Side-chain requirements of a nanobody designed against a Fur family regulator

The target is a ferric uptake regulator from Chloroflexota, a member of the Fur family of metal-responsive transcription factors. The site is a largely helical surface with adjoining strands, where an exposed phenylalanine lies among several basic and a few acidic side chains.

Target sequence: MGFTELANARLETIGFRSTAPRRAVLRAIEAAGAPFTVEDLLASLPDVGRATVFRTIKLLHELDLLCRVPLEDGSVRYQLSEGGHHHHLVCRGCGRFTEFTDLELDARIQEQARAHDFILEGHAVELYGLCRECRGQGA

Starting nanobody: QVQLQESGGGLVQPGGSLRLSCAASGTTIEDDVMGWYRQAPGKERELVASILDEEFTDYAESVEGRFTISRDNVKNTLYLQMNSLKPEDTAMYYCRDEDSGSWGQGTQVTVSS

Predicted starting complex, target first:
Amino acid sequence: MGFTELANARLETIGFRSTAPRRAVLRAIEAAGAPFTVEDLLASLPDVGRATVFRTIKLLHELDLLCRVPLEDGSVRYQLSEGGHHHHLVCRGCGRFTEFTDLELDARIQEQARAHDFILEGHAVELYGLCRECRGQGA
Amino acid sequence: QVQLQESGGGLVQPGGSLRLSCAASGTTIEDDVMGWYRQAPGKERELVASILDEEFTDYAESVEGRFTISRDNVKNTLYLQMNSLKPEDTAMYYCRDEDSGSWGQGTQVTVSS
């Protein structure tokens, strides 16, 4: 089952009827394959209004089907959240996990997969070290 | 019918600030997707910022970190706070209700170098 069919089925279970404009947005998101902006979707959807795009993105985010990633420049990128994206900082002193998101890292990982003729189905990045509190705060 | 009236434009020096307002009538804008656009002479109208709610906003890269879109639902008014203004921000600024497709008449912002 592809993303468009999955997302539409999930929306219908919470009371949102399938509409041609919303399905077009879902297909454009599926086709993006990489982090995207609202403007990216609108450029590919000349017959769909900004309001429909924003509302569809909000619904998908509320269903945990999209990640919302604000960037340093104030822009926001969105990415499909299903799949094995796991980015953690792991403290070896206290065992605490801290999650992080970095679209540039994700893009570089995708470049490596493509350079080796891989279709990447997921990835995980775990960074091991010591948090501020564990790295010499004691005696 | 939705009517939008922009105000708050003017002449300002580089590095200055302005706050644009867009007063709406004929509908309540609280649940609408709203946008600010601008058009410099001889150029196409371009998006500056959009808002669905405080969590879902979008900004053009050219205004990143300098402009903030917001609204006051009691006053039924959309705002654009413009800080650190540059000569390239000089344009006619338009409010748009993305749900109805309605446009305001515009307010001129001029940043003199």

Residues are numbered sequentially along each chain, without an antibody numbering scheme. In the starting complex, CDR1 and CDR2 of the binder surround target Phe54, while CDR3 meets target Arg50 and Arg55. Every mutation is made in the binder, and each mutant is compared with its parent, the best design up to that point. All structures and effects described here come from computation rather than experiment.

The Leu52→Gly mutant is predicted to be a far worse binder than the parent. In CDR2, Leu52 rests against target Phe54 and Lys58, whereas the mutant cannot be placed reliably on the target. Removing the side chain probably uncovers part of the aromatic ring and may also loosen the loop. Leucine is retained.

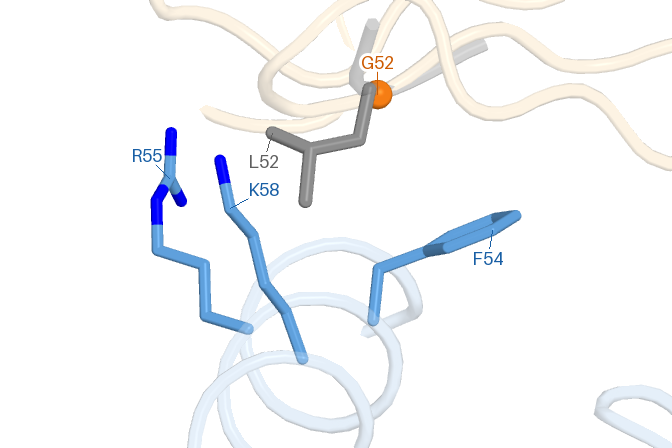
Leu52→Gly, overlaid on the parent's pose, with the old side chain in gray, the new residue in orange and target Phe54, Arg55 and Lys58 in blue. Throughout, dashed lines are the polar contacts of just the one model drawn; the text follows the consensus of the predictions, so the two can differ.

Asp99→Ser, in CDR3, produces looser predicted binding than the parent. The aspartate forms a salt bridge with target Arg55, and no dependable arrangement emerges for the mutant. Serine is polar but neutral, so the loss of the charge pair is the likely cost, and the parent stands.

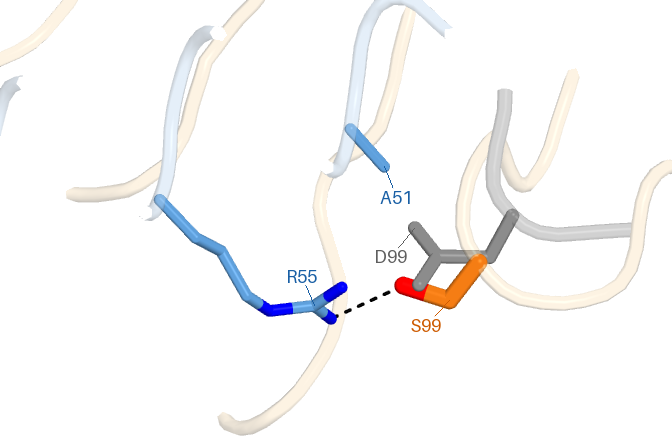
Asp99→Ser beside target Ala51 and Arg55.

With Asp32→Met, in CDR1, the mutant roughly matches the parent in computed binding. Both side chains only graze target Arg55, which suggests that this acid contributes little despite lying near a positive charge. The mutation is not carried forward.

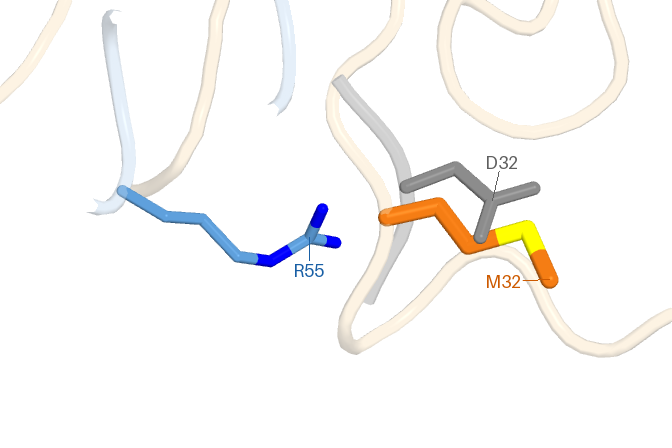
Asp32→Met with target Arg55.

When Asp99→Trp is set against the parent, its modelled binding is far inferior. A bulky, neutral indole cannot reproduce the aspartate's salt bridge to target Arg55 and may crowd the space beside it, although the mutant complex is too uncertain to show this. Asp99 stays.

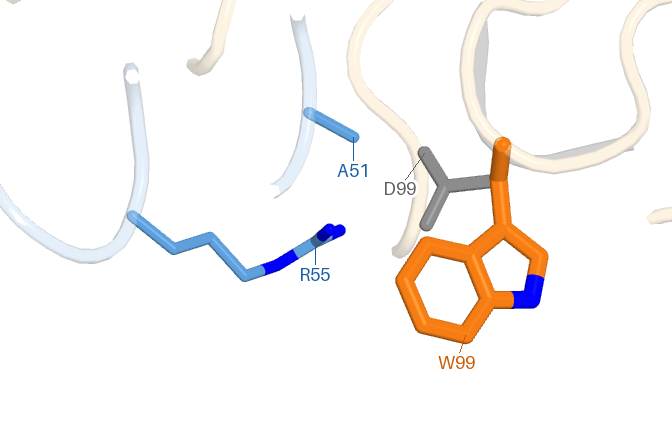
Asp99→Trp, overlaid on the parent's pose, near target Ala51 and Arg55.

The Asp58→Ser mutant is expected to be a better binder than the parent. This CDR2 aspartate lies against target Phe54 but also close to the like charge of target Glu39. Serine keeps the Phe54 contact, adds packing with target Val38 and forms a hydrogen bond to Glu39. The gain plausibly comes from exchanging a repulsion for a favorable polar contact. This mutant becomes the parent.

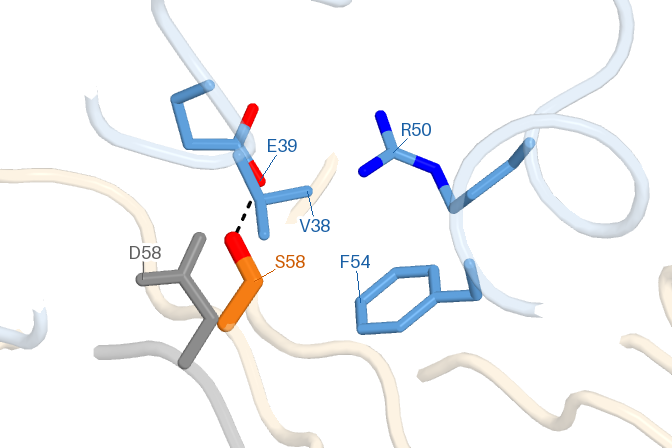
Asp58→Ser among target Val38, Glu39, Arg50 and Phe54.

Together, Ser50→Leu in CDR2 and Glu98→Gln in CDR3 produce much looser predicted binding. In the parent, binder Ser50 touches target Phe54 and binder Glu98 lies along target Arg50; the mutant has no well-defined placement. Leucine may be too large for the space beside the ring, and glutamine gives up a negative charge near an arginine, but their effects cannot be separated. Neither is kept.

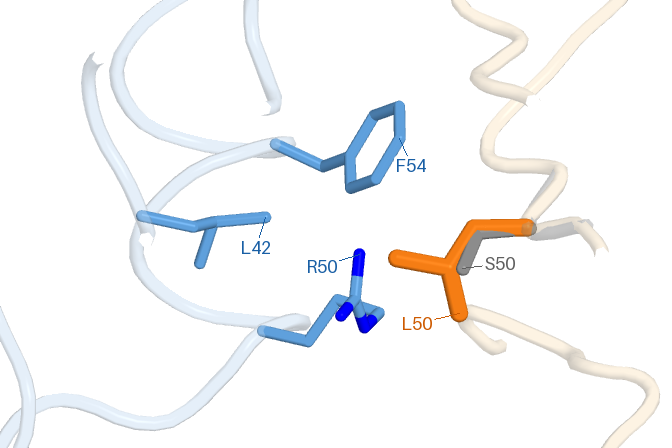
Ser50→Leu, overlaid on the parent's pose, with target Leu42, Arg50 and Phe54.

Ser58→Leu is predicted to underperform the parent by a wide margin. Serine fits against target Val38 and Phe54 while hydrogen bonding to target Glu39. The leucine mutant's contacts are uncertain, but its side chain cannot make that bond and probably needs more room than is available. Serine remains.

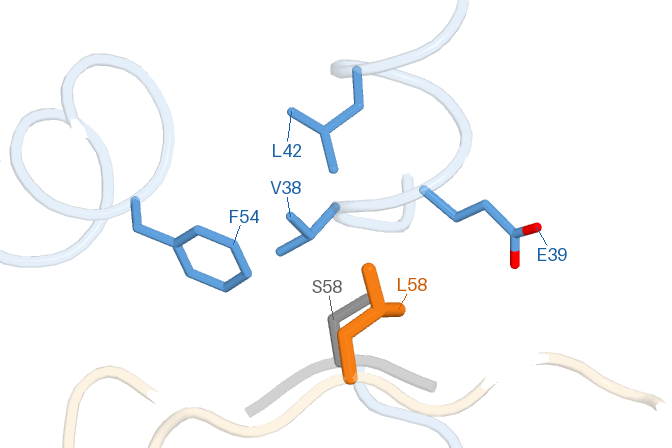
Ser58→Leu with target Val38, Glu39, Leu42 and Phe54.

Set against the parent, the Ser50→Ala mutant shows superior computed binding. Both residues pack against target Phe54, so the contacts alone do not explain the gain. One reasonable inference is that a methyl group suits the aromatic surface better than a hydroxyl, which is costly to withdraw from water, while remaining small enough to fit. Ala50 joins Ser58 in the new parent.

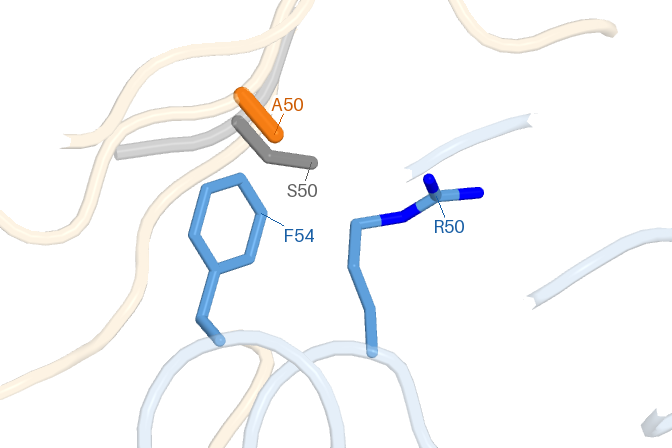
Ser50→Ala beside target Arg50 and Phe54.

The Asp99→Arg mutant is modelled as a far worse binder than the parent. It replaces the salt-bridge partner of target Arg55 with another positive charge, and no trustworthy complex results. Repulsion is a likely contributor and, taken with serine and tryptophan, the result points to a need for the negative charge. The parent is unchanged.

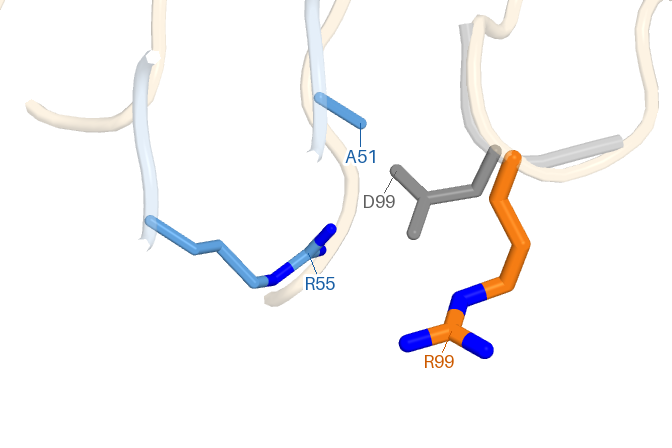
Asp99→Arg, overlaid on the parent's pose, near target Ala51 and Arg55.

Combining Val33→Ile in CDR1 with Glu55→Trp in CDR2 produces much looser predicted binding. In the parent, Val33 sits against target Ala51 and Phe54, and Glu55 hydrogen bonds through its backbone to target Arg68. Both mutations add bulk, and either could disturb the fit, but the mutant's position is unresolved and neither can be singled out. Both are discarded.

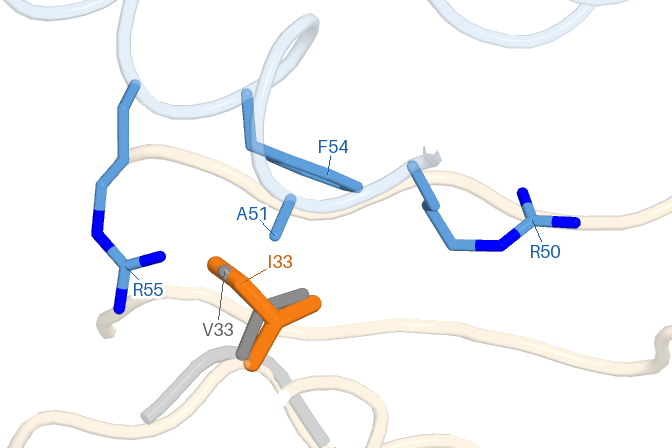
Val33→Ile among target Arg50, Ala51, Phe54 and Arg55.

The CDR2 pair Glu55→Leu and Tyr59→Gln is predicted to outperform the parent. Leu55 preserves the backbone hydrogen bond to target Arg68 and also packs against that residue, whose aliphatic stem can accept a nonpolar neighbor. Where Tyr59 only brushes target Glu39 and Gly74, Gln59 forms a hydrogen bond to the backbone of target Asp73. Either change or both may account for the gain, and both pass into the new parent.

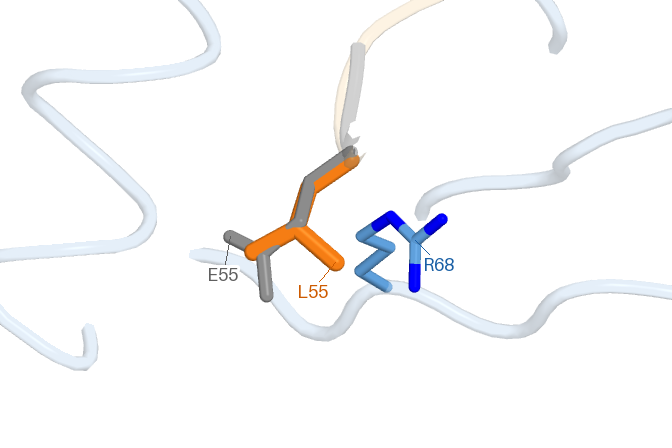
Glu55→Leu beside target Arg68.

When Thr57→Phe, also in CDR2, is compared with the parent, its modelled binding is essentially indistinguishable. Threonine makes only marginal contact with target Phe54 and Val76. Phenylalanine settles against Val76, but the hydrogen bond from binder Gln59 to target Asp73 disappears. The gain and loss may cancel, and Thr57 is retained.

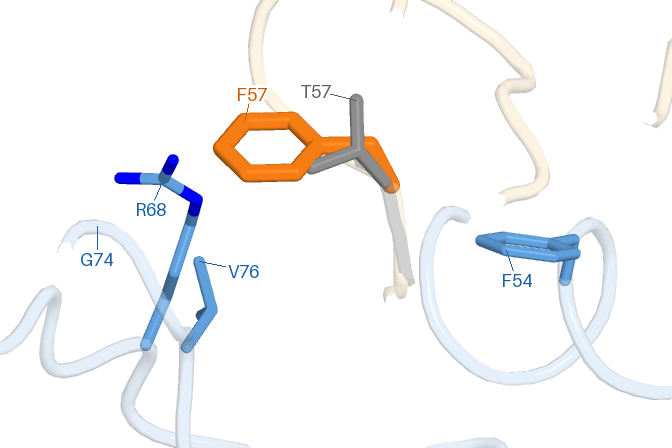
Thr57→Phe with target Phe54, Arg68, Gly74 and Val76.

The Phe56→Trp mutant is expected to be a far worse binder than the parent. This CDR2 phenylalanine occupies a pocket lined by target Phe54, Ile57, Lys58, His61, Arg68 and Tyr78. With tryptophan, no convincing binding mode is found. Although both residues are aromatic, so enclosed a site probably cannot accommodate the larger ring system. Phe56 is kept.

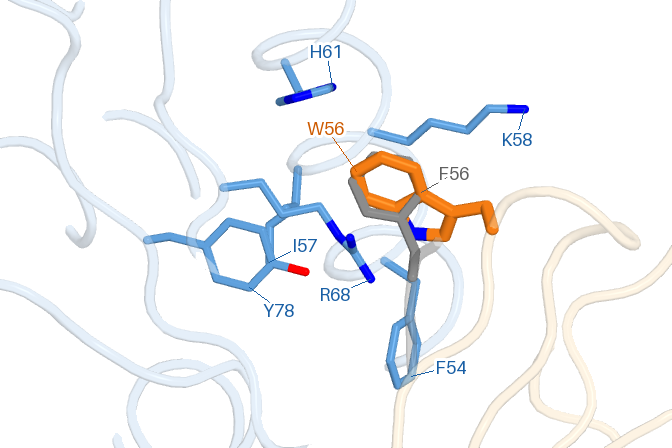
Phe56→Trp among target Phe54, Ile57, Lys58, His61, Arg68 and Tyr78.

Glu98→Trp produces much looser computed binding than the parent. The glutamate both packs along target Arg50 and forms a salt bridge with it, while the mutant's contacts cannot be assigned. Tryptophan can stack on arginine in other settings, but here it apparently does not compensate for the lost charge pair. Glutamate stays.

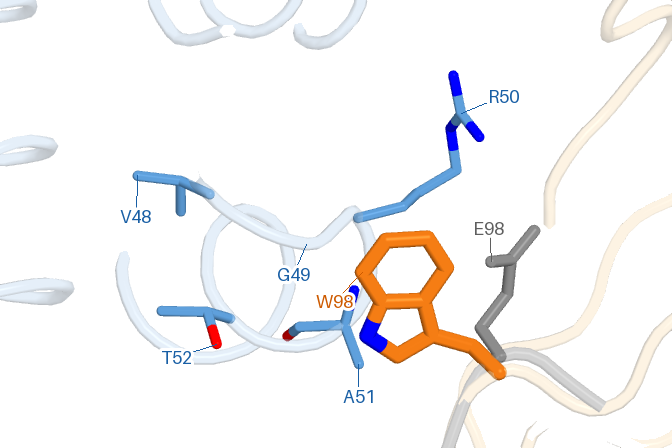
Glu98→Trp, overlaid on the parent's pose, beside target residues Val48 to Thr52.

Ser58→Thr is predicted to fall far short of the parent. Threonine retains the hydrogen bond to target Glu39 and the contact with target Val38, but now packs against target Phe54 instead of Glu39. Elsewhere, binder Leu47 loses its contact with Glu39, and binder Gln59 and Gly65 lose their hydrogen bonds to the backbone of target Asp73. The extra methyl group seems to shift the binder enough to undo neighboring interactions, consistent with the limited room inferred from leucine. Serine is retained.

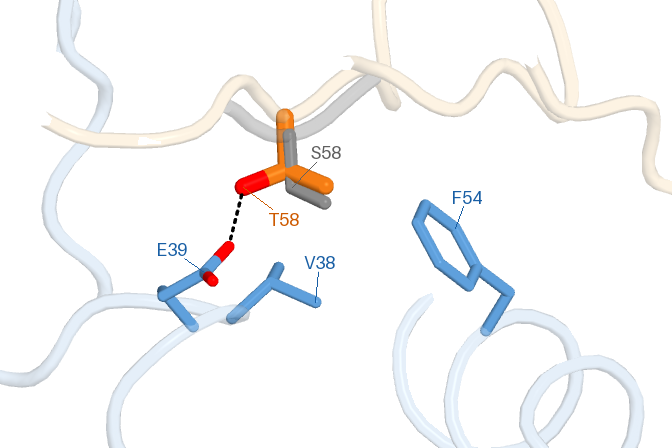
Ser58→Thr with target Val38, Glu39 and Phe54.

The best design overall carries Ser50→Ala, Glu55→Leu, Asp58→Ser and Tyr59→Gln. It is predicted to bind far better than the starting nanobody, and its interface is modelled with confidence.

Final nanobody: QVQLQESGGGLVQPGGSLRLSCAASGTTIEDDVMGWYRQAPGKERELVAAILDELFTSQAESVEGRFTISRDNVKNTLYLQMNSLKPEDTAMYYCRDEDSGSWGQGTQVTVSS

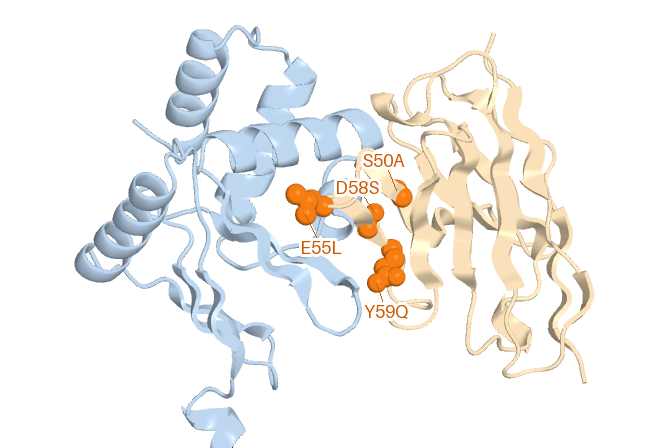
The whole final complex, with the target in pale blue, the binder in pale orange and the side chains that differ from the start as orange spheres.

Against this target, the predictions favor a closely fitted nonpolar center around target Phe54, formed by binder Val33, Ala50, Leu52 and Phe56. Position 50 does best with alanine, position 52 appears to need its hydrophobic side chain, and the pocket at position 56 prefers phenylalanine to tryptophan. Around this center, acidic binder residues answer the target's basic ones: Asp99 pairs with Arg55, Glu98 with Arg50, and the unvaried Asp53 with Lys58. Opposite target Glu39, position 58 favors a small, neutral, unbranched hydrogen-bond donor, serine. Binder Leu55 and Gln59 are favored as a pair, contacting target Arg68 and Asp73, whereas the changes tried at binder positions 32 and 57 make little difference. The predictions argue against placing like charges together, giving up the CDR3 salt bridges, stripping the side chain from position 52, or adding bulk at positions 56 and 58, where at the latter even a methyl group is costly.